The surface covered here centres on the strands of a ubiquitin-like domain-containing protein from Actinomycetes. It extends onto an adjoining helix and nearby loops, and it mixes aromatic and aliphatic side chains with several arginines. The binder is a nanobody (VHH) of 124 residues.

Target sequence: MRVYLFGCASDDFLARVVVTPSERTVAQLAQQLVAWGLAPERGGSLSVRNEAGDLLDLDSTVSAAGLSNGDVFTVERG

Starting nanobody: QVQLQQSGGGLVQAGGSLRLSCAASGRTSSIYDAGWFRQAPGKEREFVGGIDLYDGTTTYADSVRGRFTISRDDAKATVYLQMNSLKPEDTAVYYCATALYDGDDYSGVSPLIWGQGTQVTVSS

In silico complex, binder last:
């Protein structure tokens, strides 16, 4: 199953709507935004937060992390 | 390259129906997913529904489930949103969007390509 998410970088760049299989991990989602240049590409660790600001487990799937259609996530560098 | 041209929409009374169209041109064979979104004045854009163009699986936001139906005509490279039992709360600009394959390394995470938007106004 695919879900549609609003993805943001920690910078003030604009959010993008992306579609992803719900079985992808939070890490894979974040890495794809970095690969597209939508998030900072650096040597530091990546982190992902939901709209409430909770830190998501990078090893969880999108579905296990509670990300559903229309939800927001933010990719940050530590 | 893919371009999306939207059509349909307009003014309709509550309880009425409309069908929106989203016609793709260009490299349409690379399209694998399509979605519908809407944005009411003063609100953020919200997900309405989506269709997997490989297997036809549809999903819908709770607010429209049972009233809206996504379909397609592959020969015309067109996706439709059939909106029934319309409510004033459905008033918004509706956007279609598509996901494209990005070559041989399909990652499964894709940005969307957007149509220009179509106004739907539901009067009470």
């Amino acid at each position: 199953m695919r879900v549609y998410l609003f993805g943001c970088a920690s910078d003030d760049f604009l959010a993008r709507v992306v579609v992803t299989p719900s079985e992808r991990t939070v890490a894979q989602l974040a890495q794809q935004l970095v690969a597209w240049g939508l998030a900072p590409e650096r040597g530091g660790s990546l982190s992902v937060r939901n709209e409430a600001g909770d830190l998501l487990d990078l090893d969880s799937t999108v579905s296990a992390a509670g990300l559903s259609n229309g939800d927001v996530f933010t990719v940050e560098r530590g | 390259q893919v371009q999306l041209q939207q059509s349909g929409g307009g003014l309709v009374q509550a309880g009425g129906s409309l069908r929106l169209s989203c016609a793709a041109s260009g490299r349409t064979s690379s399209i694998y997913d399509a979605g519908w979104f809407r944005q009411a004045p003063g609100k953020e854009r919200e997900f309405v529904g989506g269709i997997d163009l490989y297997d036809g699986t549809t999903t819908y936001a709770d607010s429209v489930r049972g009233r809206f139906t996504i379909s397609r005509d592959d020969a015309k490279a067109t996706v439709y949103l059939q909106m029934n039992s319309l409510k004033p709360e459905d008033t918004a600009v509706y956007y279609c969007a598509t996901a494209l394959y990005d070559g041989d390394d399909y990652s499964g995470v894709s940005p969307l390509i957007w149509g220009q938007g179509t106004q739907v106004t539901v009067s009470s």

Residues are numbered sequentially along each chain, without an antibody numbering scheme. All structures are models, and every effect on binding is an estimate that has not been tested experimentally. Each mutant is built on the baseline, the best design so far, and compared with it.

The L112S mutant is predicted to bind more weakly than the baseline. The binder's L112, in CDR3, rests against target strand residues Y4, V17 and V19. With serine, the model cannot place the binder reliably. A short, polar side chain probably leaves this hydrophobic patch poorly covered.

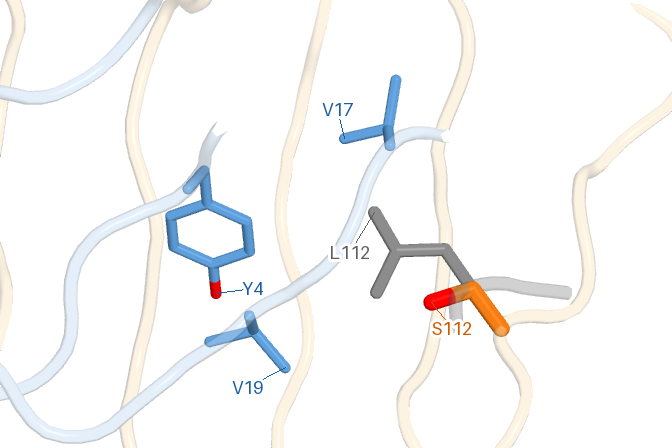
L112S, laid onto the earlier design's pose, near target Y4, V17 and V19, with the old side chain gray, the new one orange and target residues blue. Here and below, any dashes link polar atoms that lie close in one sampled model; some don't hold up in repeat predictions, and the text doesn't count them.

With L112V, the modelled complex weakens, and the binding mode is again uncertain. Valine is hydrophobic but one carbon shorter than leucine and branched closer to the backbone. Covering target Y4, V17 and V19 seems to take reach as well as nonpolar character.

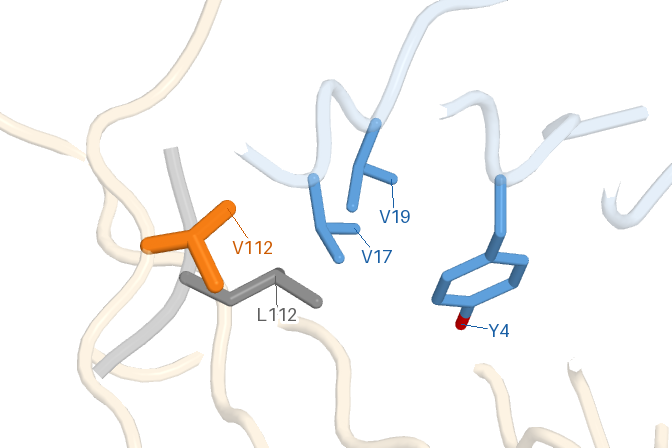
L112V beside target Y4, V17 and V19.

A34R is predicted to preserve affinity. In CDR1, the backbone of A34 hydrogen-bonds to target Y4. R34 only grazes that tyrosine, while the binder's framework F47 gains contact with target G70. The small changes may offset each other, and the baseline keeps alanine.

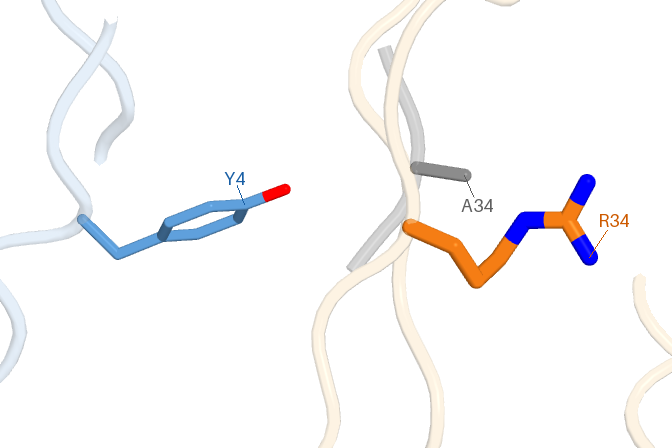
A34R beside target Y4.

The binder with Y32S should bind about as avidly as the baseline. Y32, in CDR1, lies against target R2, whereas serine makes no lasting contact. The binder's D33 loses its hydrogen bond to target Y4 and meets V19, which L112 no longer touches. The aromatic ring appears dispensable in this setting, but the mutation offers no gain and is not kept.

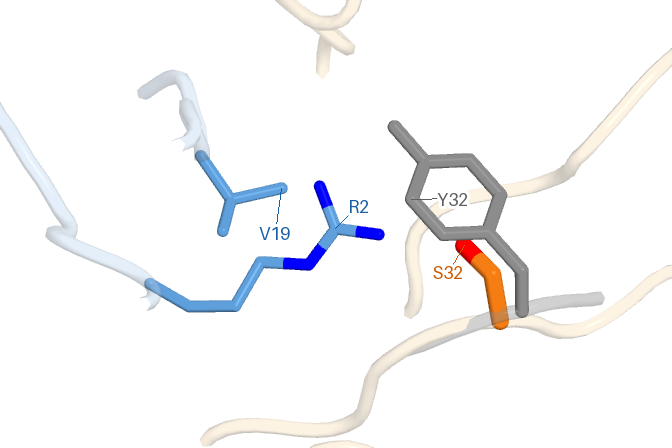
Y32S with target R2 and V19.

L112T seems to hurt predicted binding. Threonine has valine's shape with a hydroxyl in place of a methyl, and it too gives no dependable pose. All three replacements are shorter than leucine, which supports the inference that this side chain must extend to target Y4, V17 and V19.

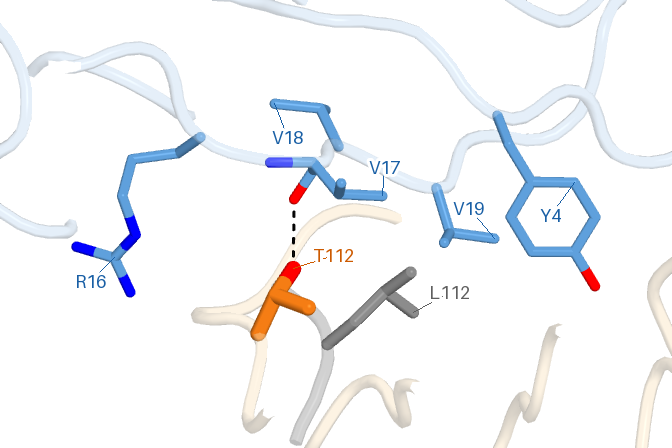
L112T with target Y4, R16, V17, V18 and V19.

The V109F mutant is judged a weaker binder in the models. V109, in CDR3, nestles between target strand residues V18 and T20 and helix residues L29, Q32 and W36. Phenylalanine leaves the docking unresolved, perhaps because a broad, rigid ring cannot fit where strand and helix meet.

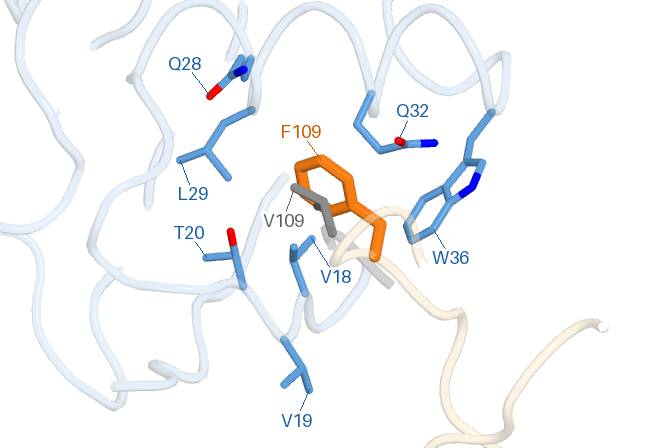
V109F among target V18, V19, T20, Q28, L29, Q32 and W36.

Owing to G35H, the complex is expected to weaken. G35, in CDR1, just brushes target Y4, and the histidine mutant has no well-defined position on the target. Adding a ring where there was no side chain may crowd the tyrosine or the nanobody's own residues.

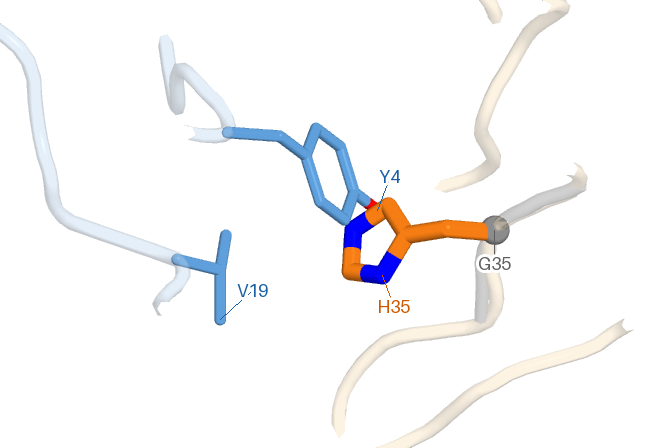
G35H, laid onto the earlier design's pose, near target Y4 and V19.

A99T+S107E+S110P is predicted to reduce affinity. Of these CDR3 residues, A99 grazes target V19, S107 makes a backbone hydrogen bond with R24, and S110 pairs backbone to backbone with V19. The mutant cannot be placed with confidence. Proline lacks an amide hydrogen and restricts the chain, so it could disturb the pairing, but the three effects cannot be separated.

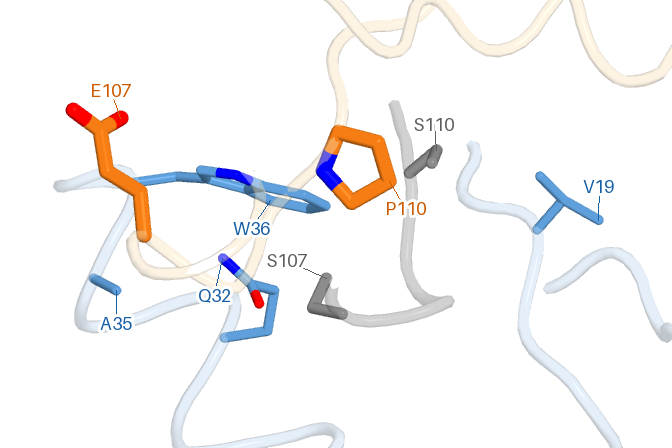
S110P and S107E, laid onto the earlier design's pose, with target V19, Q32, A35 and W36.

The binder with Y106W+G108M+V109L should bind less avidly than the baseline. In CDR3, Y106 has no persistent contact, G108 skims target V19, T20, P21 and R24, and V109 sits between strand and helix. All three side chains grow, and no reliable complex emerges. Their combined bulk may be too much for the loop.

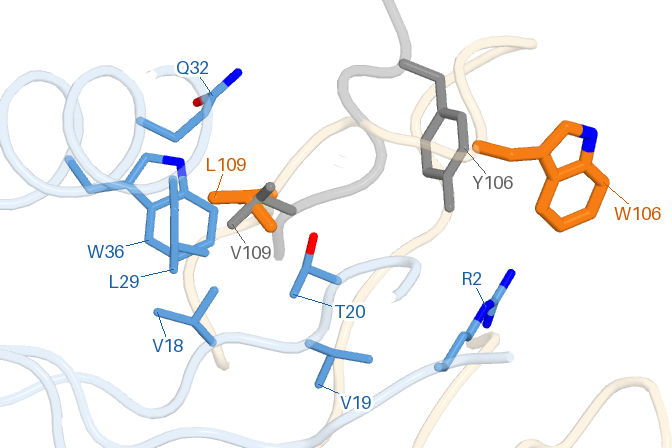
V109L and Y106W with target R2, V18, V19, T20, L29, Q32 and W36.

G50R+S107N+V109I+P111L seems to help predicted binding greatly, and this mutant becomes the baseline. In CDR3, P111 touched only target W36, whereas L111 reaches R16, W36 and L38. I109 keeps valine's contacts with T20, L29, Q32 and W36, though not V18. N107 retains the backbone hydrogen bond with target R24 and adds a hydrogen bond to Q32.

In CDR2, G50 scarcely met target Y4, but R50 lies against it, at the price of bringing a positive charge near target R2. The binder's D33 also settles against Y4, and the backbone of G35 hydrogen-bonds to it. Fuller coverage of both Y4 and the W36 region plausibly explains the gain, although no single mutation can be credited.

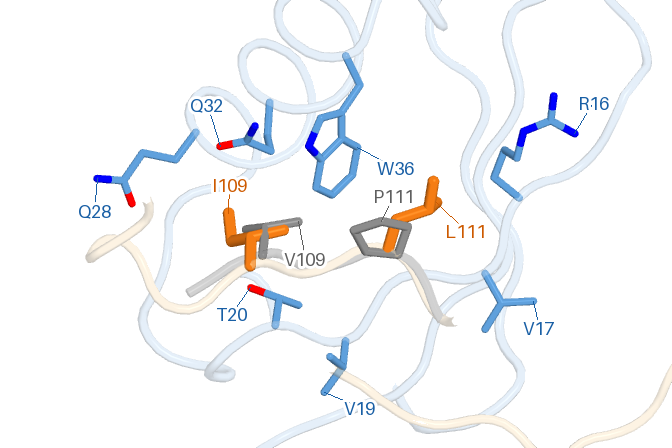
V109I and P111L with target R16, V17, V19, T20, Q28, Q32 and W36.

The D33K mutant is predicted to bind far more weakly than the baseline. D33, in CDR1, forms a salt bridge with target R2 and both hydrogen-bonds to and presses against Y4. With lysine, the pose becomes unreliable. Reversing the charge probably turns attraction to R2 into repulsion, in a region that already holds the binder's R50.

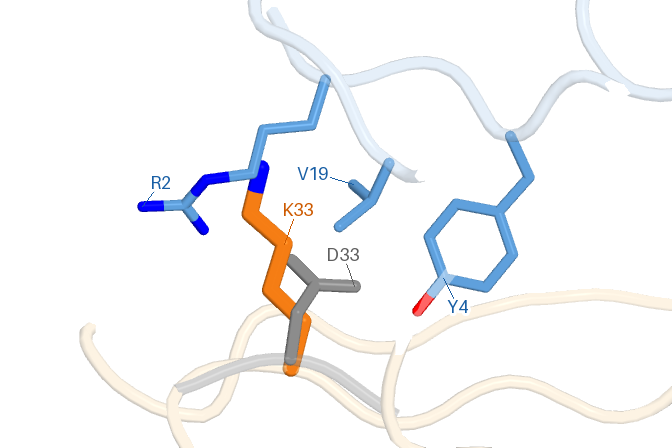
D33K, laid onto the earlier design's pose, near target R2, Y4 and V19.

With S110H, the modelled complex holds about as well as before. Histidine maintains serine's backbone pairing with target V19, as suits an interaction that does not use the side chain. The binder's F47 gains contact with target G70, while N107 loses its hydrogen bond to Q32. The baseline is unchanged.

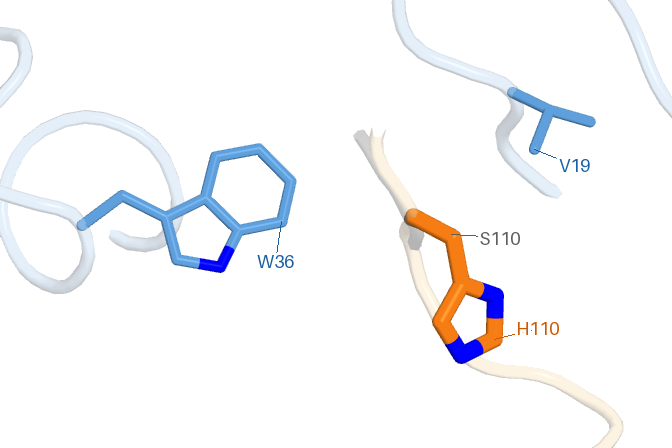
S110H with target V19 and W36.

Y32H+D52P+Y101M+L111E is predicted to reduce affinity sharply, and the model finds no convincing placement. Beforehand, Y32 rests on target R2, D52 in CDR2 forms a salt bridge with it, and Y101 in CDR3 makes no regular contact. Proline removes the charge needed for that bridge, while E111 brings a carboxylate to where leucine covered target R16, W36 and L38. Either could be costly, but neither is tested alone.

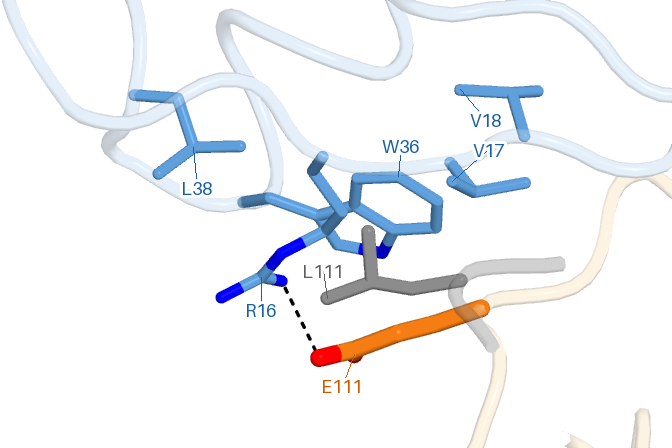
L111E with target R16, V17, V18, W36 and L38.

The binder with A34W+D105T+S110L+L111W should bind far less avidly than the baseline. A34 and S110 supplied backbone hydrogen bonds to target Y4 and V19, D105 in CDR3 grazed Q32, and L111 covered the W36 region. The mutant's orientation is uncertain. Two new tryptophans may overfill the interface, though the cause cannot be assigned.

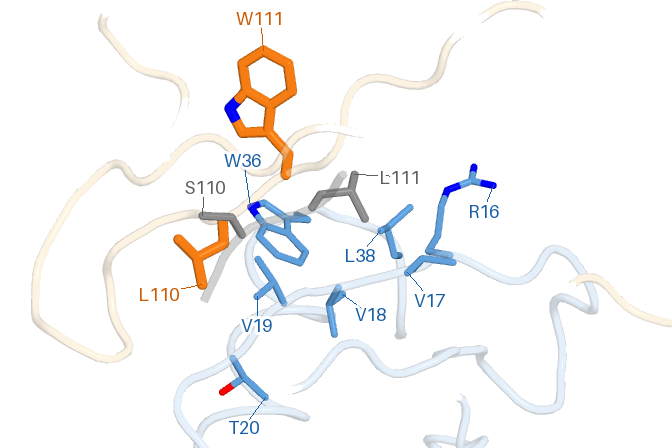
S110L and L111W, laid onto the earlier design's pose, with target R16, V17, V18, V19, T20, W36 and L38.

Y32F seems to hurt predicted binding. Phenylalanine lies against target R2 just as tyrosine does, and the only contact lost is the hydrogen bond from the binder's N107 to target Q32. That bond also disappeared with S110H at no net cost, and Y32S was tolerated in the starting design, so the contacts do not explain this result well.

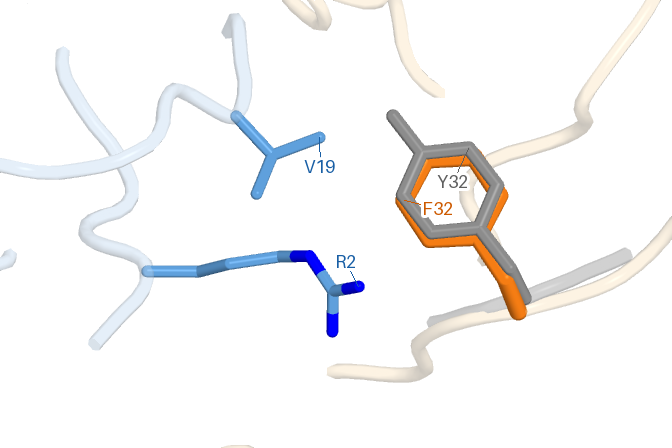
Y32F with target R2 and V19.

The Y54E+T57S+Y106S mutant is judged a stronger binder in the models and becomes the baseline. In CDR2, Y54 had no stable contact, but E54 forms a salt bridge with target R2, which the binder's R50 now also lies against. Position 57 stays off the target. In CDR3, Y106 only skimmed target R24, whereas S106 sits against Q32, and N107 gives up its hydrogen bond to that glutamine. Another carboxylate beside R2 is an attractive explanation, since it could offset the charge of R50, but E54 is not tested separately.

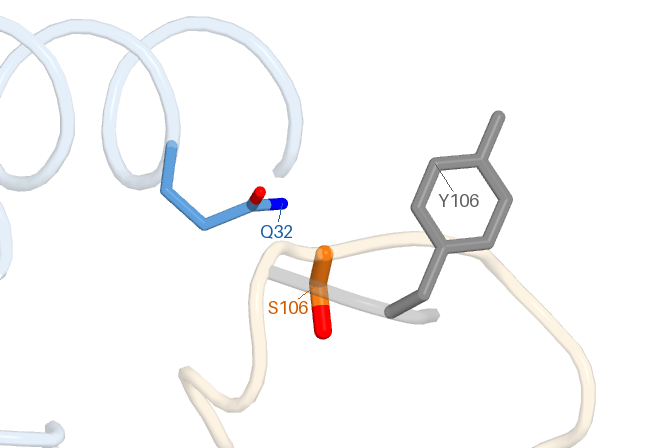
Y106S beside target Q32, with the old binder laid onto the new pose.

Owing to R50K+D52Y+Y101W, the complex is expected to weaken greatly. K50 still contacts target Y4 and hydrogen-bonds to the backbone of R2, but no longer lies against that arginine. Y52 loses the salt bridge and merely brushes R2, while W101 stays as peripheral as tyrosine was. The binder's G35 loses its hydrogen bond to Y4, although A99 gains contact with target V19. Losing the acid at 52 is a likely contributor, as the D52P-containing mutant also fared badly, though both carry other mutations.

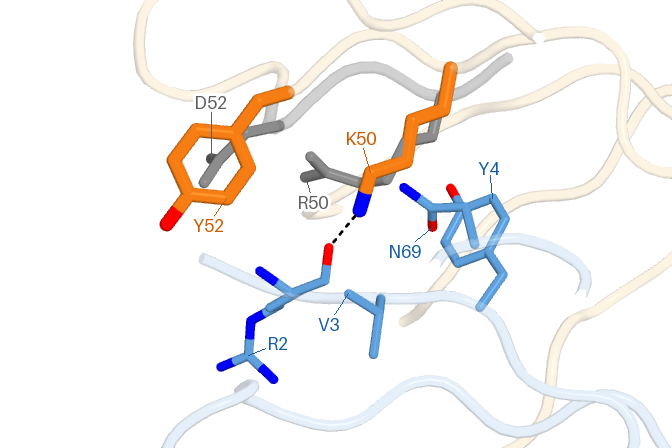
R50K and D52Y with target R2, V3, Y4 and N69.

S110H, made on the present baseline, is predicted to enhance affinity and is carried forward. The backbone pairing with target V19 again persists. This time the binder's A99 closes onto V19, and I109 trades contact with target W36 for Q28. Histidine adds no contact of its own, so it may act by adjusting how CDR3 sits. A mutation that was neutral in one background can thus help in another.

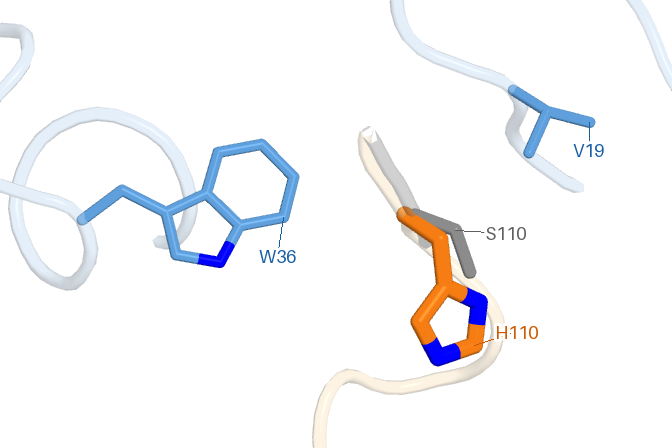
S110H on the later baseline, with target V19 and W36.

The binder with G108M should bind as avidly as the baseline. G108 passes lightly over target V19, T20 and P21. Methionine makes firmer contact with P21, and the binder's N107 regains its hydrogen bond to Q32. These added contacts bring no clear predicted benefit, so glycine stays.

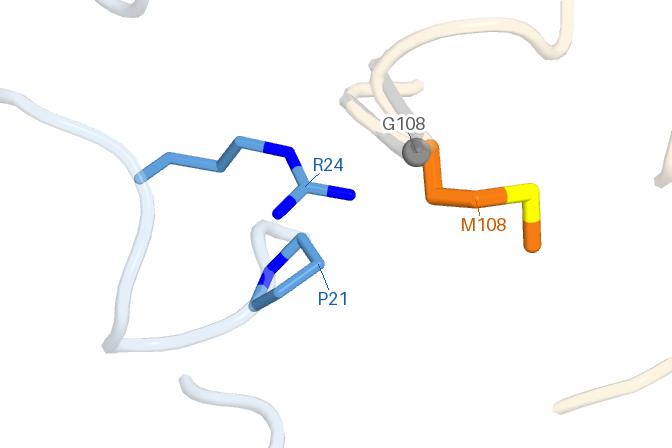
G108M with target P21 and R24.

The best design overall carries G50R+Y54E+T57S+Y106S+S107N+V109I+S110H+P111L. It is predicted to bind far better than the starting nanobody, and its interface is modelled with confidence.

Final nanobody: QVQLQQSGGGLVQAGGSLRLSCAASGRTSSIYDAGWFRQAPGKEREFVGRIDLEDGSTTYADSVRGRFTISRDDAKATVYLQMNSLKPEDTAVYYCATALYDGDDSNGIHLLIWGQGTQVTVSS

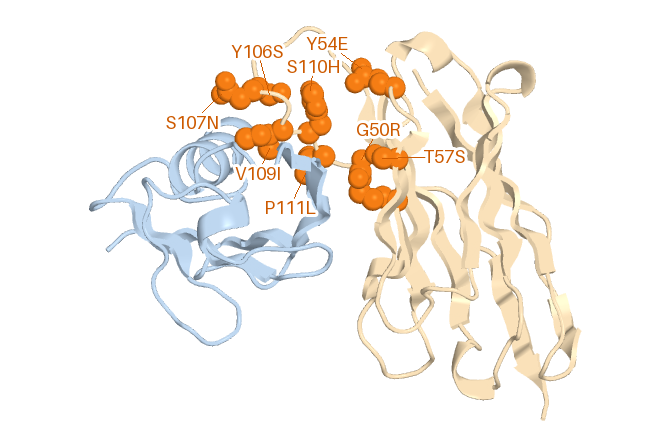
The whole final complex, with the target pale blue, the binder pale orange and side chains that differ from the start shown as orange spheres.

The predictions favor a binder that offers acidic side chains to target R2, here at positions 33, 52 and 54, with the clearest evidence for D33. They also favor covering the target's strands with nonpolar surface: L112 reaches Y4, V17 and V19, supported by framework F37, F47 and W114, while R50 lies along Y4. Toward the helix, medium-sized aliphatic residues are preferred, with I109 against target T20, L29 and Q32, and L111 against R16, W36 and L38, although these two were introduced as part of a group. Backbone hydrogen bonds from binder positions 34 and 35 to Y4, 107 to R24, 110 to V19 and 112 to V17 complete the fit, and histidine suits position 110 in the final background.

The models argue against a positive charge at binder position 33, a shorter side chain at 112, phenylalanine at 32 or 109, and histidine in place of G35. Less directly, they caution against removing the acid at 52, placing proline at 110, or putting a charged or very bulky residue at 111.